Substitutions in a minibinder against an Alteromonadaceae response regulatory domain protein

The surface that the binder covered on this target, a response regulatory domain-containing protein from Alteromonadaceae, ran from the N-terminus across neighbouring strands to helices and loops near the C-terminus. It combined aromatic and aliphatic side chains with acidic and basic groups. The starting design, an 80-residue minibinder, met it with helix 2, helix 3 and the loop between them.

Target sequence: MGFNVLICDDSSLARKMARNNLPDGFADTVYEVSNGMDALEVLAHHTIDLVLLDLTMPVLDGLSVLSEIKCRQIEVFVIVISGDIQPLMQEKVMSLGALSFIEKPIKREALKTILCRFGFILPDTYQTAMAV

Starting binder sequence: MSAEELRRIFREAVEEVRREVLAKGEATEEELARVEAEAREMLEASIRAGFGSVEDYQGPEHAREINQGFFRMLIRKALQ

All structures and binding effects described here came from computation, not from measurement. Each mutant was made from, and compared with, the best design so far, called the reference. Residues belong to the binder unless marked as the target's.

Mutant 1. In silico, His62 to Phe, Met73 to Trp and Lys77 to Phe lowered affinity sharply. No reliable pose emerged. These helix 3 substitutions removed side chains that had bonded to the target: His62 to its Ala98 backbone, Lys77 to its Gly2 backbone and Asp49. Tryptophan may also have been too bulky where Met73 had nestled among target Phe3, Phe77 and Phe120.

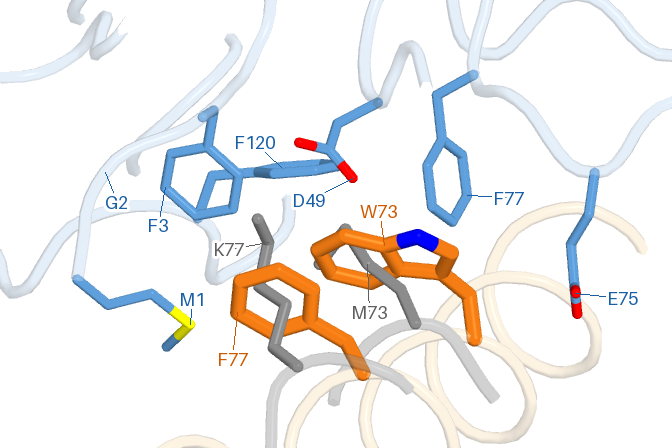
Met73 to Trp and Lys77 to Phe, laid onto the earlier pose near target Phe3, Asp49 and Phe120, with old side chains gray, new ones orange and target residues blue. These views use one predicted model apiece and draw its polar contacts as dashes; the text counts only contacts that most of the models share.

Mutant 2. What Gln58 to Ala and His62 to Gln did to predicted binding was weaken it. Both original residues had rested against target Met94. Ala58, in the loop, no longer reached it, while Gln62 hydrogen-bonded to the backbone of target Met94 instead of Ala98. That bond apparently did not repay the lost packing.

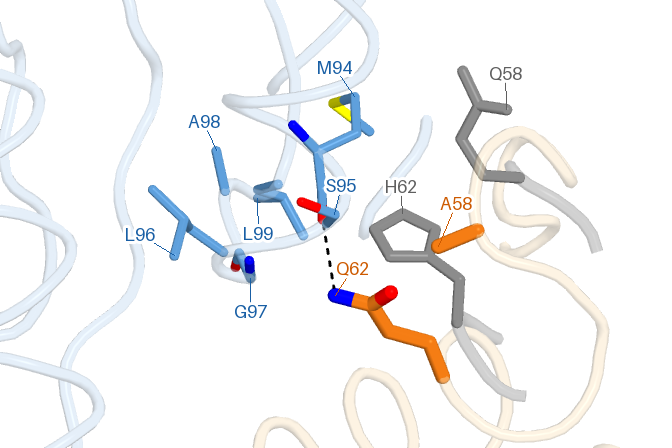
His62 to Gln and Gln58 to Ala beside target Met94 and Ala98.

Mutant 3. According to the prediction, Ser46 to Leu and Met73 to Arg made the binder worse at holding the target. Leu46, in helix 2, touched target Gly119 but gave up serine's hydrogen bond to the target's Cys116 backbone. Arg73 paired with target Asp49 yet left target Phe77 and Phe120, suggesting that charge was a poor exchange for nonpolar packing here.

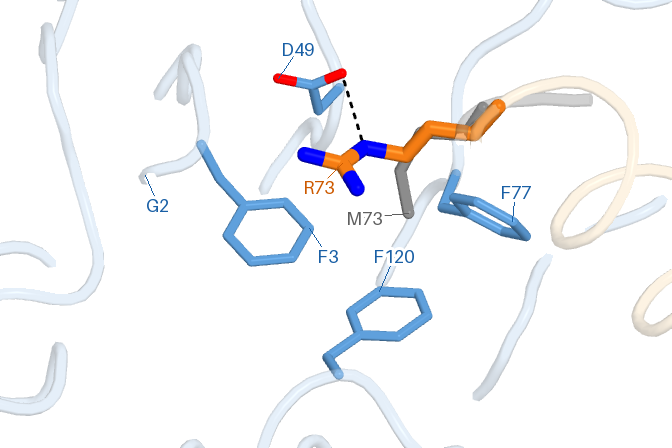
Met73 to Arg among target Phe3, Asp49, Phe77 and Phe120.

Mutant 4. Relative to the reference, the mutant with Asp56 to Met and Gly69 to Ile reduced computed binding. Met56 lay against target Arg117 and Phe118 but could not keep the loop's salt bridge to that arginine. Ile69, in helix 3, made fuller contact with target Phe77 than glycine had. The lost charge pair plausibly outweighed the added packing.

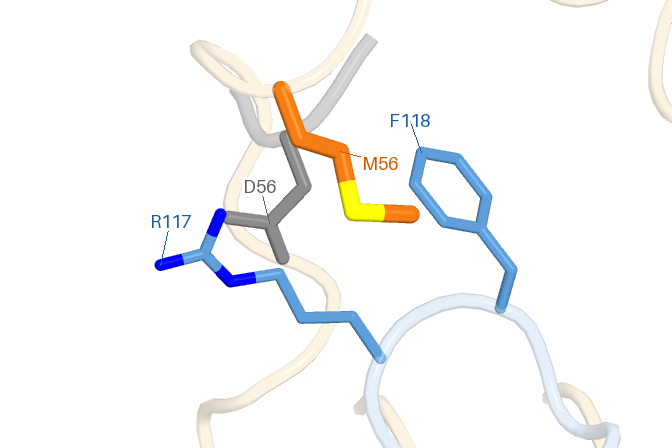
Asp56 to Met beside target Arg117 and Phe118.

Mutant 5. Arg72 to Gly and Lys77 to Glu were expected to lower affinity greatly. The complex could not be modelled with confidence. Arg72 had formed a salt bridge with target Glu75, and Lys77 with target Asp49. Glycine removed one charge and glutamate reversed the other, probably setting helix 3 against this acidic patch.

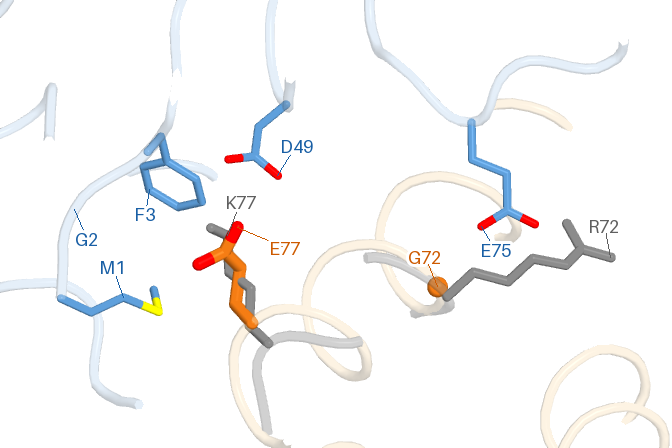
Lys77 to Glu and Arg72 to Gly near target Asp49 and Glu75.

Mutant 6. The modelled effect of Met42 to Phe, Gln58 to Phe and Arg72 to Phe was to weaken binding severely. Without a dependable pose, the cause stayed uncertain. Rigid rings replaced flexible side chains that had fitted against target Phe120, Met94 and Glu75, respectively, and Phe72 could not form a salt bridge.

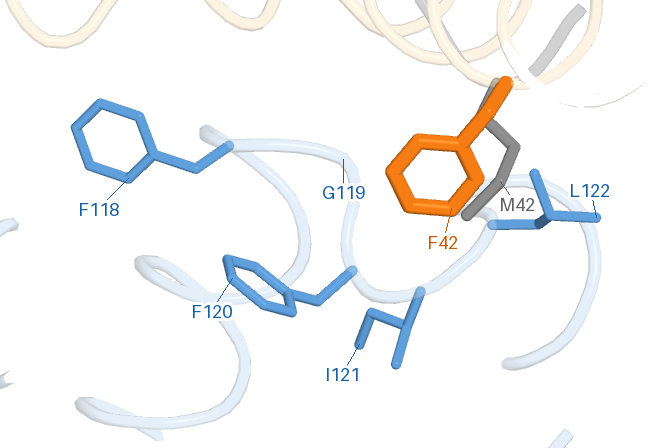
Met42 to Phe, laid onto the earlier pose, near target Gly119, Phe120 and Ile121.

Mutant 7. By the prediction, Ser46 to Val and His62 to Gln left the binder with a poorer hold on the target. Val46 only grazed target Leu122, and Gln62 only grazed target Met94. Neither kept its predecessor's hydrogen bond to the target backbone, a likely cost despite new packing by Phe70.

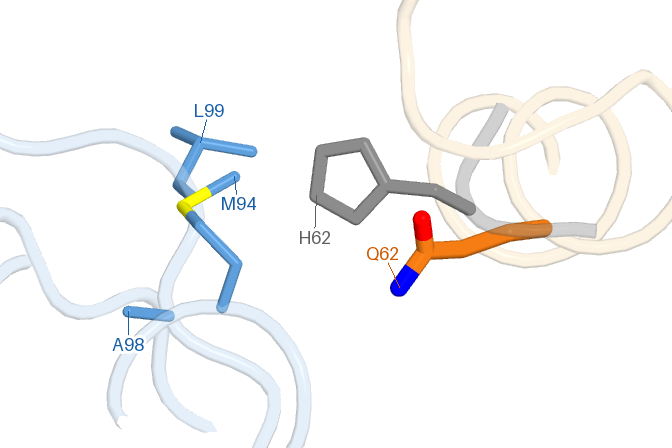
His62 to Gln near target Met94, Ala98 and Leu99.

Mutant 8. What the Phe51 to Leu and Gly52 to Ile mutant did to predicted binding was improve it. Leu51 kept the contacts with target Cys116 and Arg117, reached target Pro123, and hydrogen-bonded through its backbone to target Arg117. Ile52 covered target Arg117 and Phe118, where glycine had made no lasting contact. Ser46 now bonded to the target's Arg117 backbone. Together, the aliphatic side chains seemed to seat the loop more closely, and this became the reference.

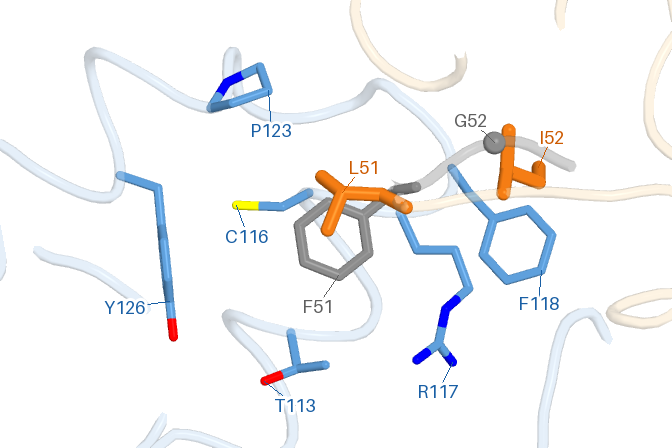
Phe51 to Leu and Gly52 to Ile against target Cys116, Arg117, Phe118 and Pro123.

Mutant 9. In silico, Leu51 to Ala and Tyr57 to Leu cut affinity steeply. Ala51 barely reached the target's Cys116, Arg117 and Pro123, and the backbone bond was gone. Leu57 still met target Phe118, but Ser46 and His62 lost their hydrogen bonds. Smaller side chains may have loosened the whole loop.

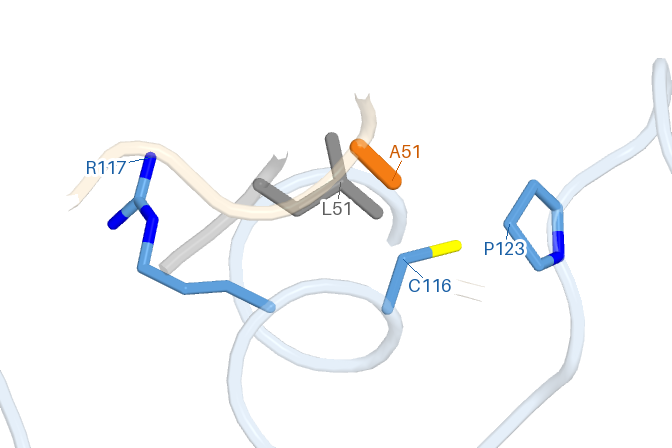
Leu51 to Ala facing target Cys116, Arg117 and Pro123.

Mutant 10. What Ser46 to Trp and Phe70 to Met did to computed binding was weaken it. Trp46 spread over target Gly119, Leu122 and Pro123, bonding to the backbone of target Cys116 instead of Arg117. Met70 kept target Phe77 and traded target Gly119 for Phe120. Ala49 and Leu51 both lost contacts, so the large indole may have displaced its neighbours.

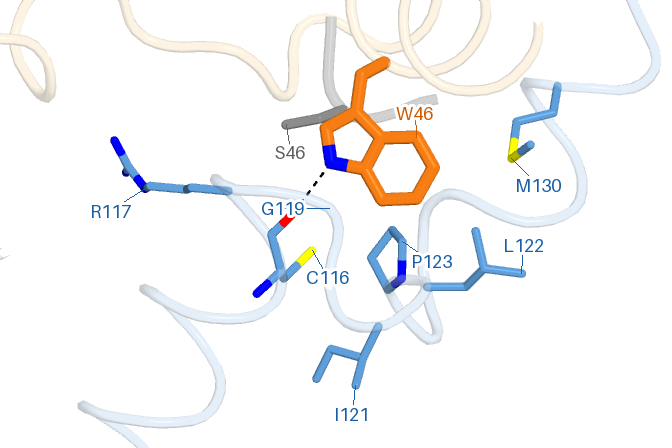
Ser46 to Trp near target Cys116, Gly119, Leu122 and Pro123.

Mutant 11. According to the prediction, Arg76 to Met and Gln80 to Ala made the binder much worse at holding the target. Arg76, in helix 3, had lain against target Thr47 and paired with target Asp49; methionine did neither. Position 80 made no steady contact in either form, making the arginine the likelier cause, although the distant Asp56 salt bridge also disappeared.

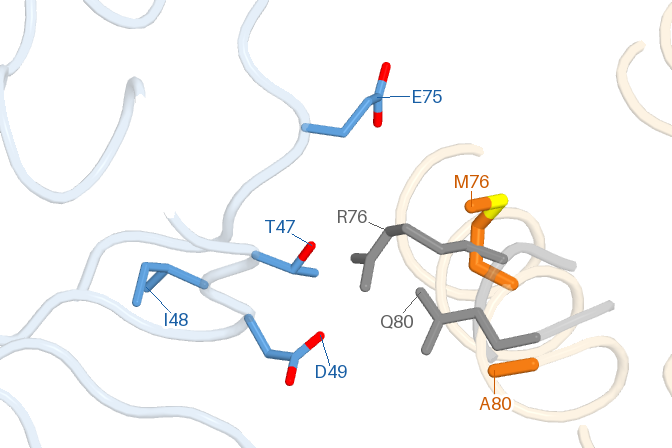
Arg76 to Met and Gln80 to Ala, with target Thr47 and Asp49.

Mutant 12. Against the reference, the Gly69 to Ala and Phe70 to Leu mutant reduced modelled binding. Ala69 settled on target Phe77, and Leu70 added target Phe120 to the ring's former partners, target Phe77 and Gly119. His62 lost its hydrogen bond, but the contacts offered no clear explanation.

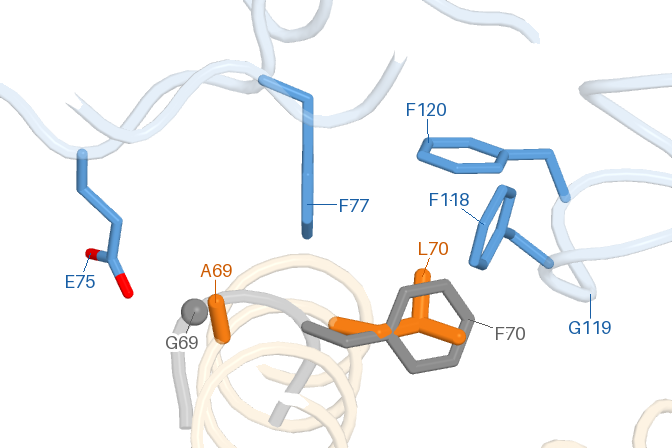
Phe70 to Leu and Gly69 to Ala near target Phe77, Gly119 and Phe120.

Mutant 13. Arg48 to Tyr, Ile66 to Val and Gly69 to Ser were predicted to raise affinity. Tyr48, in helix 2, lay against target Tyr126 and Ala129, where arginine had found no steady partner. In helix 3, Val66 kept target Leu99 but released target Phe77, which Ser69 now touched. The wider aromatic contact may have helped, though no substitution was tested alone. This mutant became the reference despite losing the His62 hydrogen bond.

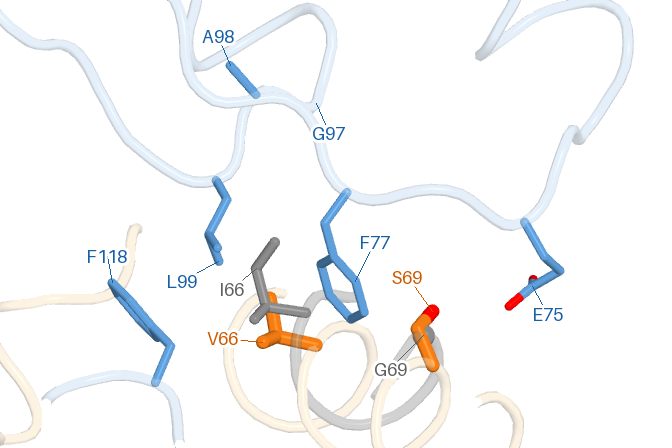
Ile66 to Val and Gly69 to Ser near target Glu75, Phe77 and Leu99.

Mutant 14. The computed effect of Val35 to Ile, Tyr57 to Phe and His62 to Arg was weaker binding. Position 35 stayed clear of the target, and Phe57 kept the contact with target Phe118. Arg62 bonded to the target's Gly97 backbone, whereas histidine had merely brushed target Ala98. Ser46 stopped packing against target Arg117, but little else accounted for the decline.

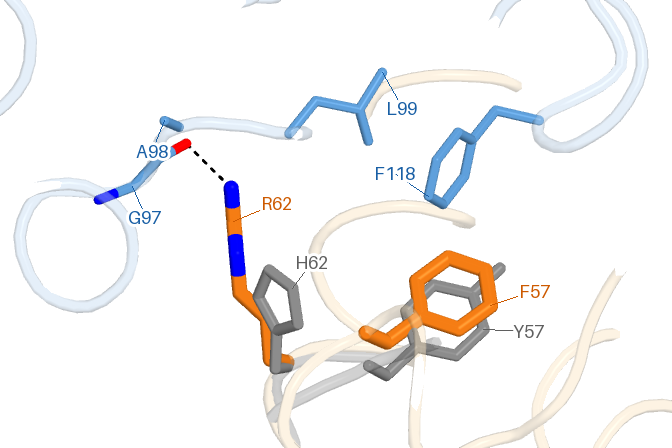
His62 to Arg and Tyr57 to Phe near target Gly97, Ala98 and Phe118.

Mutant 15. By the prediction, Met1 to Pro and Gly59 to Ser made the binder better at holding the target. Neither position, at the N-terminus or in the loop, contacted the target steadily before or after. Elsewhere, Ser69 and Arg72 engaged target Glu75, with Arg72 regaining its salt bridge. Any benefit was presumably indirect, perhaps through a less flexible loop. Both substitutions entered the reference.

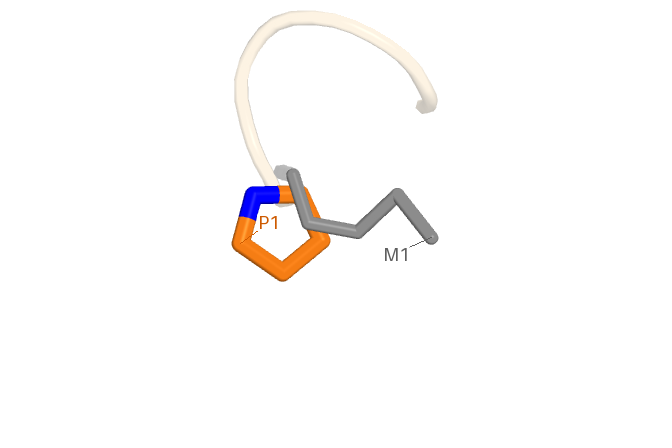
Met1 to Pro, with no target residue close enough to be drawn.

Mutant 16. What the Tyr48 to His and Leu74 to Ile mutant did to predicted binding was reduce it. Ile74 touched target Met1 as leucine had, while the smaller His48 kept target Tyr126 but lost target Ala129. Glu41 lost a hydrogen bond to target Tyr126, and Met42 left target Phe120 and Ile121, suggesting that helix 2 had shifted.

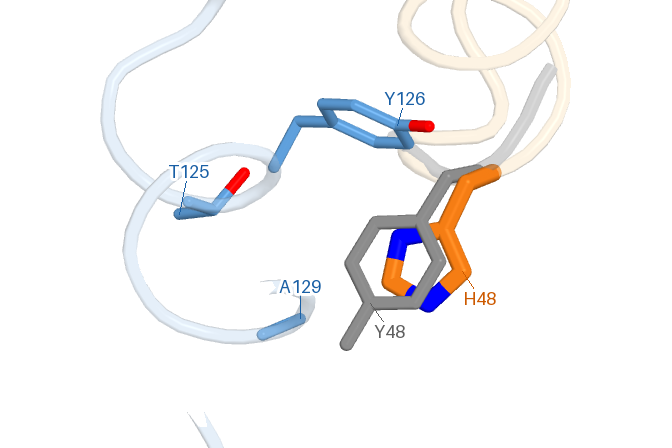
Tyr48 to His beside target Tyr126 and Ala129.

Mutant 17. In silico, Glu38 to Gln and Ala49 to Met lowered affinity markedly. Position 38 remained at the fringe of target Met1. Met49 reached beyond target Pro123 to Thr125 and Tyr126, but Glu41 came away from target Tyr126 and Met42 from target Phe120. The longer side chain may have propped helix 2 off the surface.

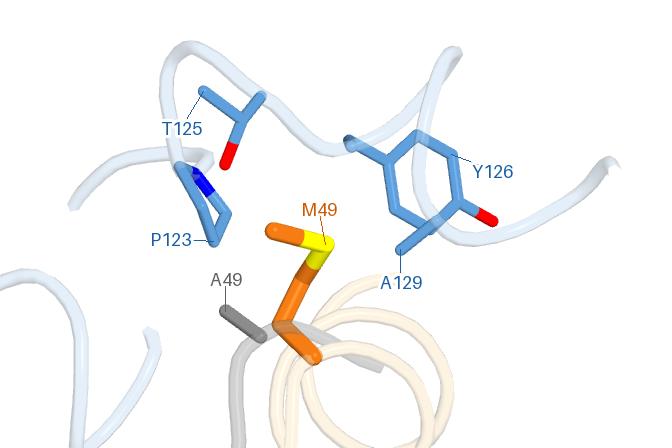
Ala49 to Met near target Pro123, Thr125 and Tyr126.

Mutant 18. What Tyr57 to Leu and Val66 to Thr did to modelled binding was weaken it greatly. Leu57 lost hold of target Phe118, and the more polar Thr66 only skimmed target Phe77 and Leu99. Glu41 and Met42 also lost contacts. Both substitutions probably thinned the hydrophobic cover of this face.

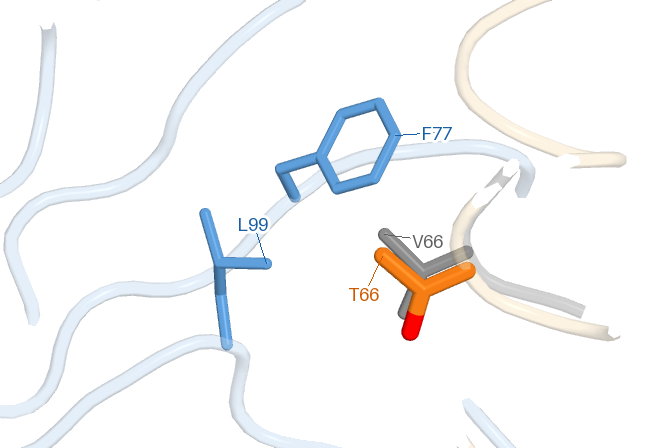
Val66 to Thr near target Phe77 and Leu99.

Mutant 19. According to the prediction, Tyr48 to Phe, Ala49 to Leu and Tyr57 to Pro left the binder far worse at holding the target. Phe48 lost target Ala129, Leu49 reached only target Pro123 as alanine had, and Pro57 left target Phe118. Glu41 and Met42 again lost contacts, consistent with crowding at position 49, though proline could also have distorted the loop.

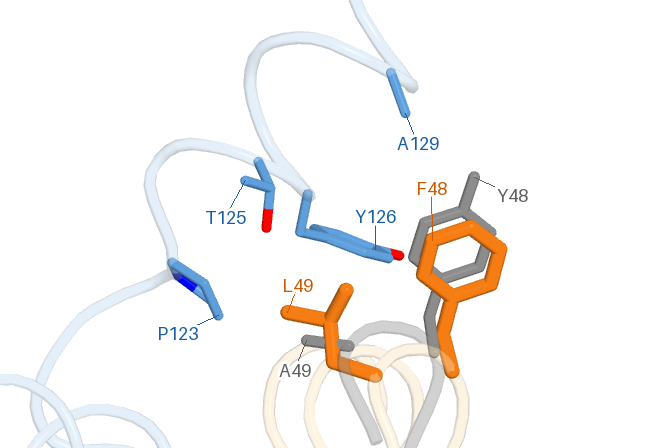
Tyr48 to Phe and Ala49 to Leu near target Pro123, Tyr126 and Ala129.

The best design overall was mutant 15, which carried Pro1, Tyr48, Leu51, Ile52, Ser59, Val66 and Ser69. It was predicted to bind far better than the starting design, with a confidently modelled interface.

Final binder sequence: PSAEELRRIFREAVEEVRREVLAKGEATEEELARVEAEAREMLEASIYAGLISVEDYQSPEHAREVNQSFFRMLIRKALQ

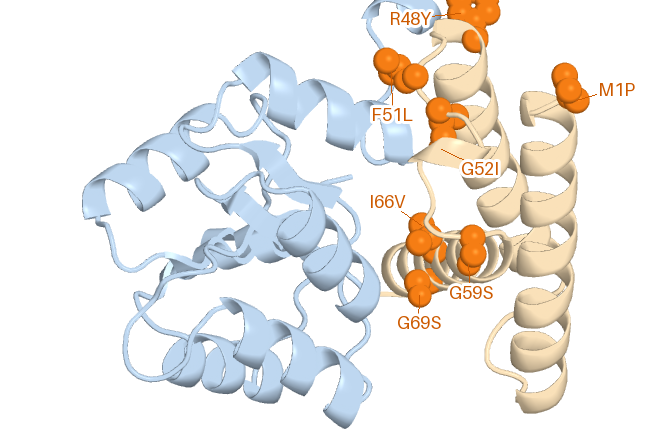
The whole final complex, with the target pale blue, the binder pale orange and side chains that differ from the start as orange spheres.

Because every mutant combined substitutions, preferences at single positions remained inferences. On helix 3, the predictions favored positive charge facing the target's acids: Arg72 for target Glu75, and Arg76 and Lys77 for target Asp49. Alongside these, they favored flexible, nonpolar Met73 among the target's phenylalanines, Phe70 and small Ser69 on target Phe77, and aliphatic Val66 on target Leu99. In the loop, they favored aliphatic Leu51 and Ile52 around target Arg117, acidic Asp56 to pair with it, and Tyr57 on target Phe118. On helix 2, they favored Met42 against target Phe120, Glu41 and Tyr48 at target Tyr126, a small hydrogen-bonding Ser46, and a small Ala49 against target Pro123.

The changes to avoid, on these predictions, were removing or reversing salt-bridging charges, enlarging positions 46 and 49, shrinking Leu51 and replacing Tyr57. Added contact seemed worthwhile only where it left the neighbouring interface largely in place.